Biochemist: The target is the divalent-cation tolerance protein CutA from Caulobacteraceae: MSDVVLLYTTWPDAETAEAFAAEVVADRLAACANVLGAIRSVYRWQGAIERSVETPMLLKTSAAAAEALKARLVERHPYETPCVLALPVDRARSHAGFVDWILDEAVGPGEDAS

The starting nanobody, numbered sequentially, is: EVQLQASGGGFVQPGGSLRLSCAASGSILSLNAVGWFRQAPGKEREFVSAILLIGSGNSYYADSVKGRFTISRDNSKNTVYLQMNSLRAEDTATYYCAPGFPRGREPEEKYWGQGTQVTVSS

In silico complex, binder last:
Amino acid sequence: MSDVVLLYTTWPDAETAEAFAAEVVADRLAACANVLGAIRSVYRWQGAIERSVETPMLLKTSAAAAEALKARLVERHPYETPCVLALPVDRARSHAGFVDWILDEAVGPGEDAS
Amino acid sequence: EVQLQASGGGFVQPGGSLRLSCAASGSILSLNAVGWFRQAPGKEREFVSAILLIGSGNSYYADSVKGRFTISRDNSKNTVYLQMNSLRAEDTATYYCAPGFPRGREPEEKYWGQGTQVTVSS
């Protein structure tokens, strides 16, 4: 079981994604976020093929914080069914110091002292 | 939970204008987005326009209505508006407003509420 999780998410625009990123980093639900360049999305909705421009974002978090981060994403996201996909991180092939930093920063909600 | 109610429909001639209202039962600021959708007889619901109530506050439009429809909000009245100009026969539909911006699964029926009929006919 990976103790670091990468969440792939998509947003209607970069400003909205970045505002959410700042919120969850400040709340220690994620260690950092990368707001990526705009993408062109193709999907089926209501029986038709739809197209839109979206902003993807990667959130780097811990297994400890991941459930709370996912709940916040669902609560705060403008989409009715937001794209929130969890990707495990291969710790053995990752930079150990960076993994440790993610685990230190993304502690999740709790009784941790300030 | 905040409920949304669409109103303001009616009969209008082609080229005319109409403003729809989407009134919230409580604070509209508790929502992340409000969307307008429409359904013509025998067709699926389709997206018309959305406004973000968080982040950028941007508005989005289906290609078929860009330049003719404008979505806006009045937080003091807890209402989102859809101003529809240069109306065409193909705009005839029942119009609905719902929380959220559609992606993925179809929203539950309770989110659609009562619609408001717009009929564009000469």

Where do they meet?

Structural biologist: The binder's CDR1 lies against target residues E75 to P78, and CDR2 against P12 to T16. CDR3 covers the P78 to T81 loop and strand residues Y43, W45 and E54. All structures and binding outcomes here are computed, not measured.

Biochemist: The first trial changes A to V at position 33, F to W at 101 and R to I at 105. What happens?

Structural biologist: Predicted affinity rises. V33 still touches target P78, and the larger W101 keeps target P12, P78 and Y79. I105 trades a backbone hydrogen bond to target T81 for packing. Better nonpolar contact may explain the gain. This becomes the template, the best design so far.

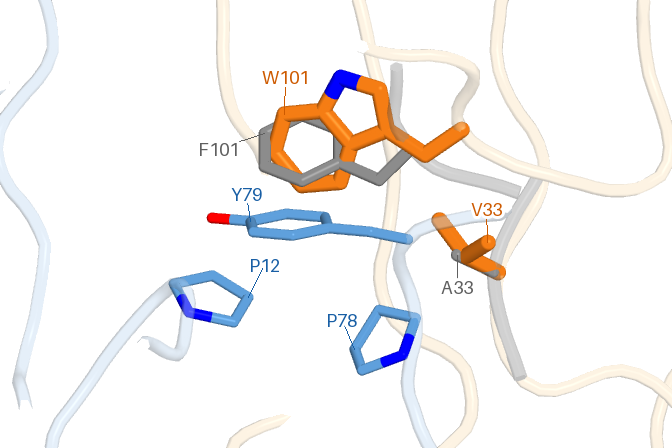
F101W and A33V near target P12, P78 and Y79, with old side chains gray, new ones orange and target residues blue. The close-ups each come from a single predicted structure, whose polar contacts are dashed; the description keeps to bonds found in a majority of the models.

Biochemist: N to R at position 32, with E to I at 106?

Structural biologist: Computed binding drops sharply. R32 extends its hydrogen bonding to target V74's backbone, while I106 exchanges a hydrogen bond to target Q46 for packing on W45. However, binder L52 and I54 lose target T16, suggesting that CDR2 is displaced.

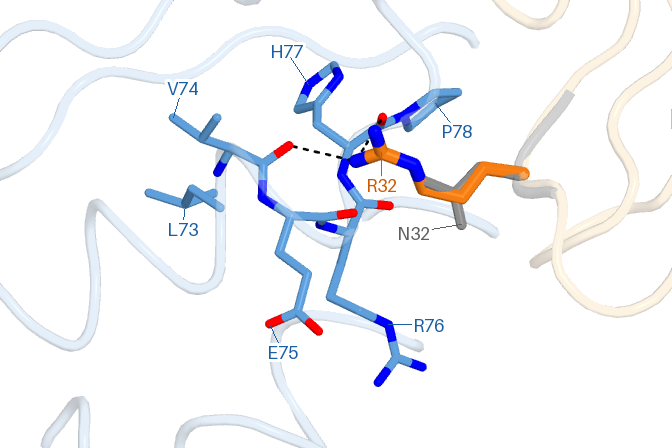
N32R beside target L73 to P78.

Biochemist: N to D at position 32, and I to Y at 105?

Structural biologist: That is expected to hurt badly, and no reliable pose emerges. Binder N32 hydrogen-bonds to the backbone of target E75 and H77, and aspartate cannot donate such bonds. Tyrosine may also crowd target T81.

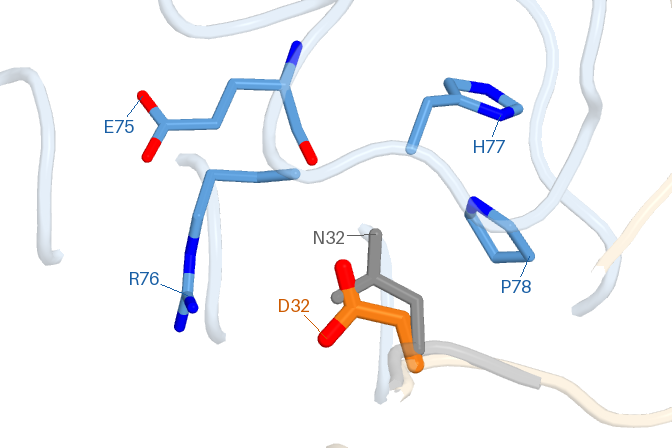
N32D on the template's pose, near target E75 to P78.

Biochemist: P to V at position 102, and G to Y at 104?

Structural biologist: Computed binding goes up, making this the template. V102 only grazes target E80, where proline packed. Y104 rests on target Y43, which glycine could not reach, so aromatic packing plausibly contributes.

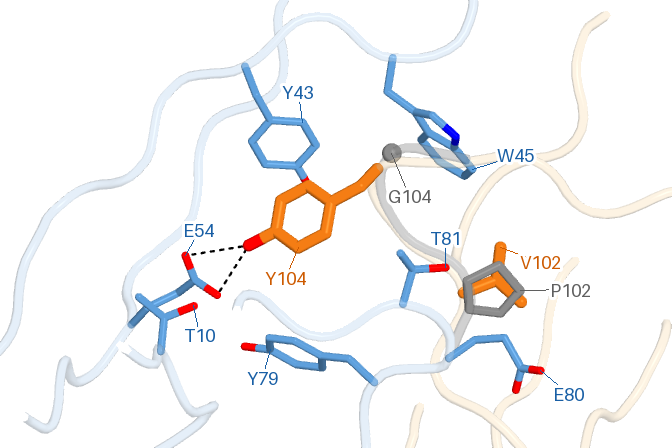
G104Y and P102V near target Y43, W45 and E80.

Biochemist: G to L at position 100, with Y to Q at 104?

Structural biologist: Predicted affinity falls steeply, leaving the pose uncertain. Binder G100 skims target P78 and E80, where leucine may not fit, and glutamine removes the ring against target Y43.

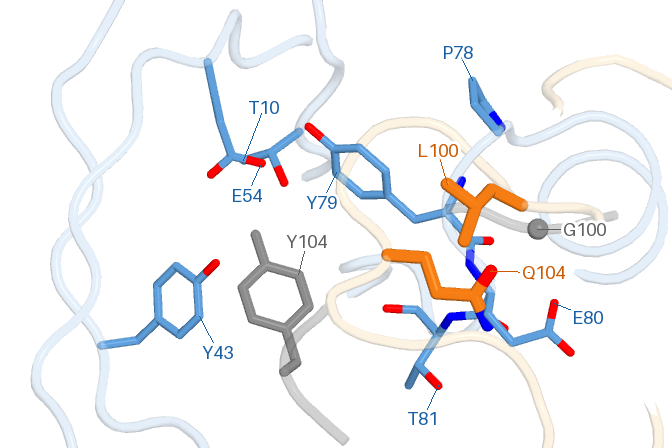
Y104Q and G100L on the template's pose, near target Y43, P78 and E80.

Biochemist: V to I at position 33, and Y to E at 104?

Structural biologist: Computed binding goes far down, without a dependable pose. Isoleucine adds bulk against target P78, and glutamate replaces the ring with a charge that target E54 might repel.

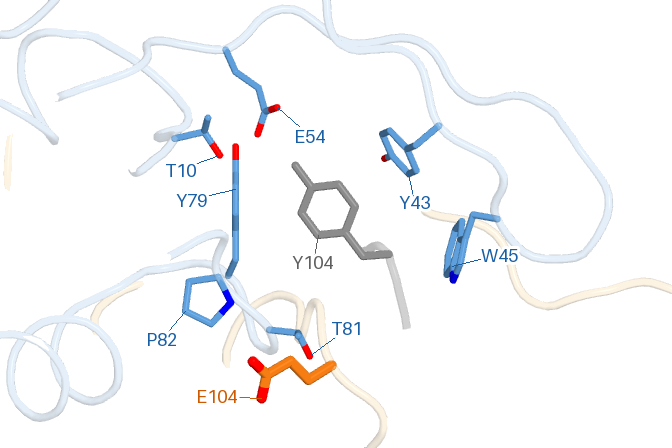
Y104E on the template's pose, near target Y43 and E54.

Biochemist: Y to G at position 104, and E to L at 106?

Structural biologist: The pair is expected to hurt considerably. L106 packs on target W45 instead of bonding to Q46. G104 abandons target Y43, and binder Y111 loses target E80, so CDR3 may be less well anchored.

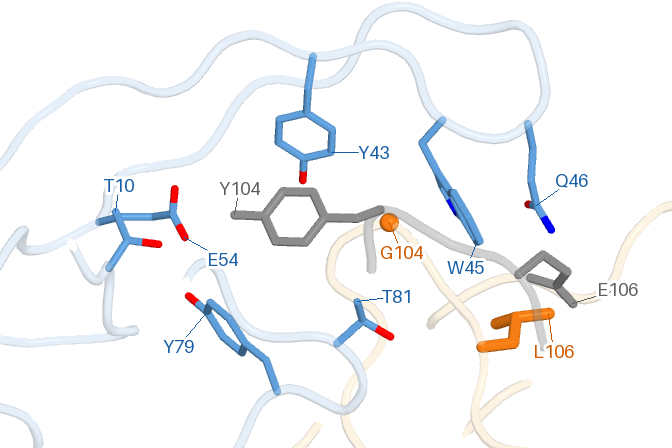
Y104G and E106L near target Y43, W45 and Q46.

Biochemist: V to L at position 33, S to T at 56 and Y to H at 104?

Structural biologist: Predicted affinity plunges, and the binder cannot be placed reliably. Its S56 hydrogen-bonds to target D13 and T16, which an extra methyl could disturb. Leucine may crowd target P78, and histidine offers target Y43 a smaller, more polar ring.

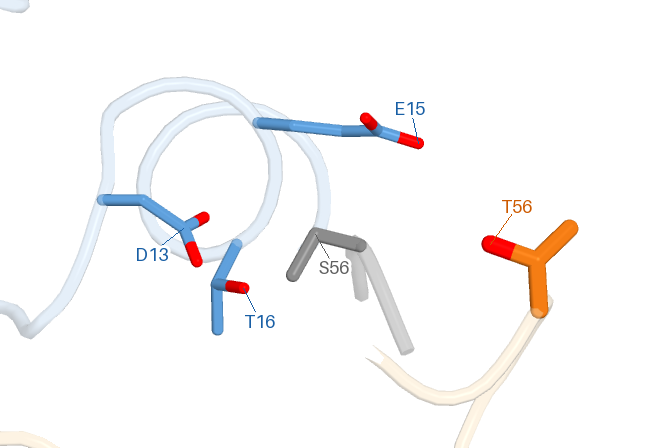
S56T on the template's pose, near target D13, E15 and T16.

Biochemist: N to D at position 32, with R to F at 103?

Structural biologist: Computed binding falls heavily, with no trustworthy pose. Binder R103 forms a salt bridge with target E54 and hydrogen bonds to Y43, S52 and Y79, which phenylalanine cannot reproduce. D32 again removes a donor.

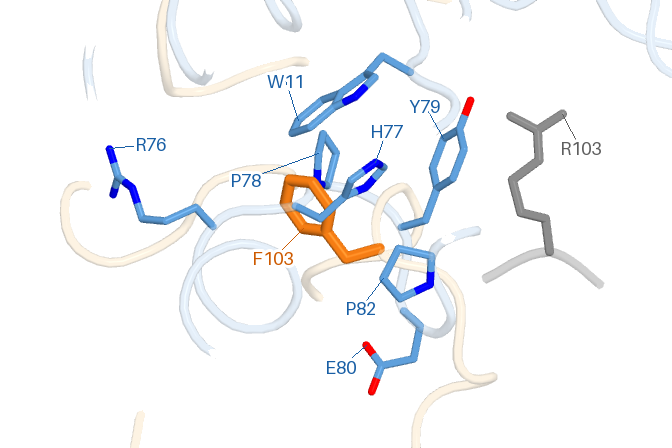
R103F on the template's pose, near target Y79 and E80.

Biochemist: Y to F at position 104, and E to L at 106?

Structural biologist: This is expected to help, and becomes the template. F104 keeps target Y43 without a hydroxyl, while L106 gives up target Q46 to pack on W45. The variant pairing G104 with L106 differs only at 104 and fares much worse, so the ring matters here.

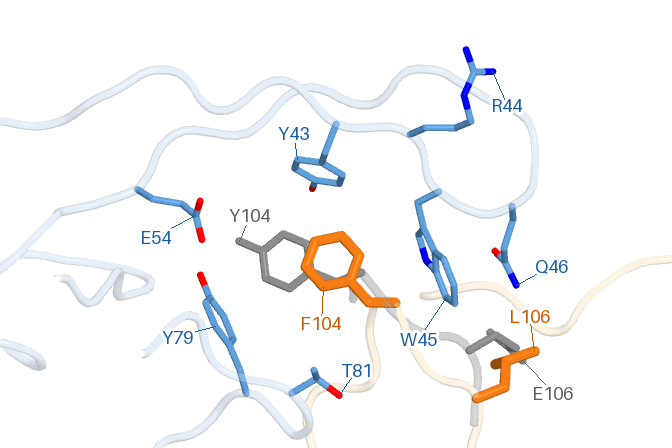
Y104F and E106L near target Y43, W45 and Q46.

Biochemist: L to A at position 52, R to H at 103 and I to A at 105?

Structural biologist: Predicted affinity drops greatly, and the pose is unresolved. The alanines probably sacrifice packing, on target P12, T16 and P78 at 52 and on T81 at 105. Histidine is shorter and mostly neutral, a poor partner for target E54.

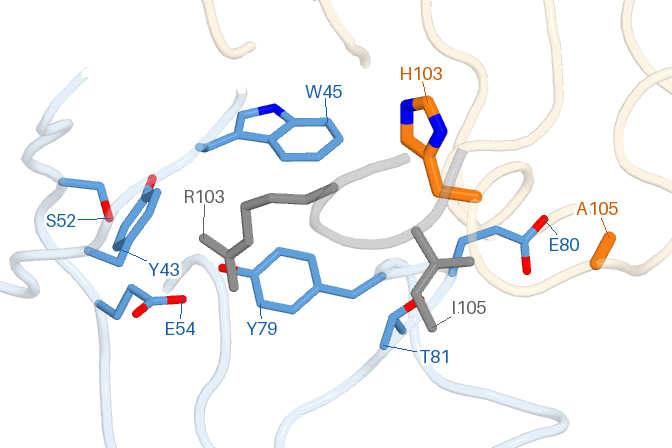
R103H and I105A on the template's pose, near target E54 and T81.

Biochemist: G to D at position 55, N to L at 58 and I to K at 105?

Structural biologist: These should hurt predicted binding severely, and no convincing pose appears. D55 would sit near acidic target E15, L58 cannot hydrogen-bond to target D13, and K105 brings charge where isoleucine packs on target T81.

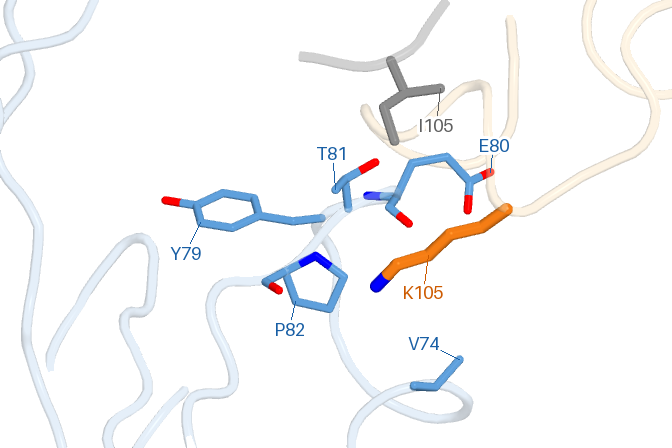
I105K on the template's pose, near target E80 and T81.

Biochemist: N to V at position 58, and L to V at 106?

Structural biologist: Computed binding goes down sharply, with no settled pose. Valine cannot keep binder N58's hydrogen bond to target D13, and at 106 it may fall short of target W45.

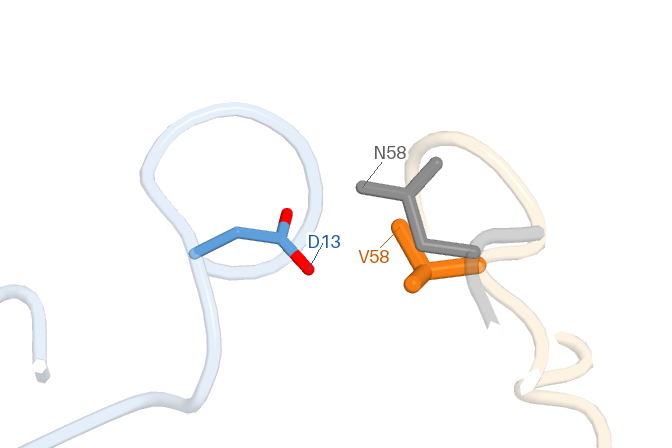
N58V beside target D13.

Biochemist: L to N at position 52, W to F at 101 and F to G at 104?

Structural biologist: Predicted affinity falls a long way, leaving the placement unclear. Each change removes nonpolar surface, at 52 and 101 around target P12 and at 104 against target Y43.

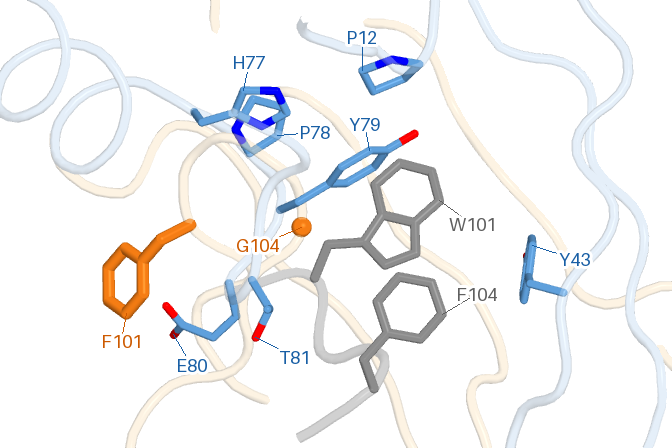
W101F and F104G on the template's pose, near target P12, Y43 and Y79.

Biochemist: V to A at position 33, and V to P at 102?

Structural biologist: Restoring these starting residues is expected to hurt greatly. A33 still touches target P78, and either residue at 102 only brushes the target. Binder L52 loses target T16 and binder R103 loses target W45, but the contacts hardly explain so large a drop.

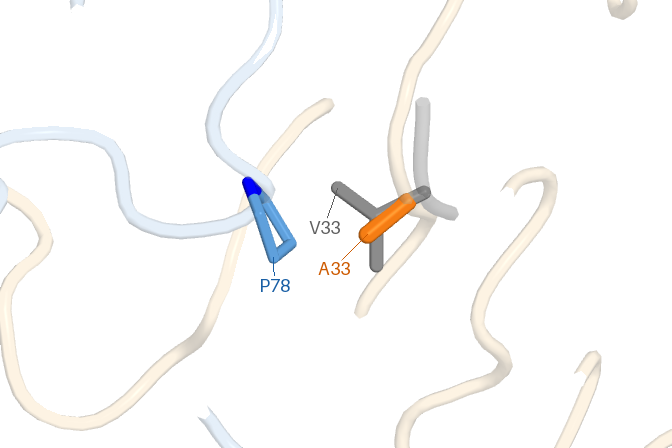
V33A beside target P78.

Biochemist: W to F at position 101, and I to R at 105?

Structural biologist: Computed binding declines steeply. F101 keeps target P12 and Y79 but loses the backbone hydrogen bonds to P78 and E80, while R105 scarcely reaches target T81. CDR3 probably sits less snugly.

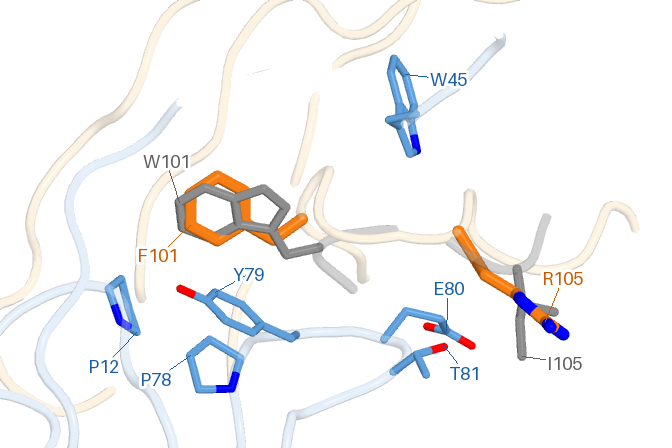
W101F and I105R near target P12 and P78 to T81.

Biochemist: Which design is best overall?

Structural biologist: The one carrying V33, W101, V102, F104, I105 and L106, with a confidently modelled interface and far better predicted binding than the start: EVQLQASGGGFVQPGGSLRLSCAASGSILSLNVVGWFRQAPGKEREFVSAILLIGSGNSYYADSVKGRFTISRDNSKNTVYLQMNSLRAEDTATYYCAPGWVRFILPEEKYWGQGTQVTVSS

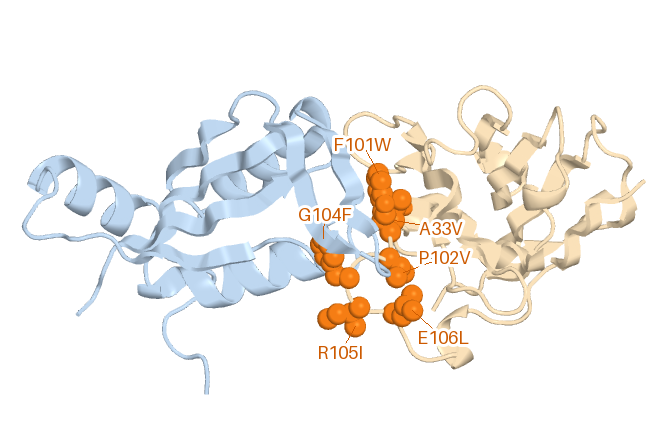
The final complex, with the target pale blue, the binder pale orange and changed side chains as orange spheres.

Biochemist: What does this target want from a binder?

Structural biologist: The predictions favor nonpolar packing supported by polar anchors. Binder W101 and L52 cover target P12, V33 meets target P78, and an aromatic F or Y at 104 lies on target Y43. Aliphatic I105 and L106 suit target T81 and W45.

The binder's anchors are N32 for the backbone of target E75, S56, N58 and Y60 for target D13, and R103 for target E54. The predictions disfavor variants that replace N32, S56, N58 or R103, enlarge G55, G100 or V33, shrink L52 or W101, put charge at 105, or remove the ring at 104. Because the changes come in groups, most of these individual preferences remain inferences.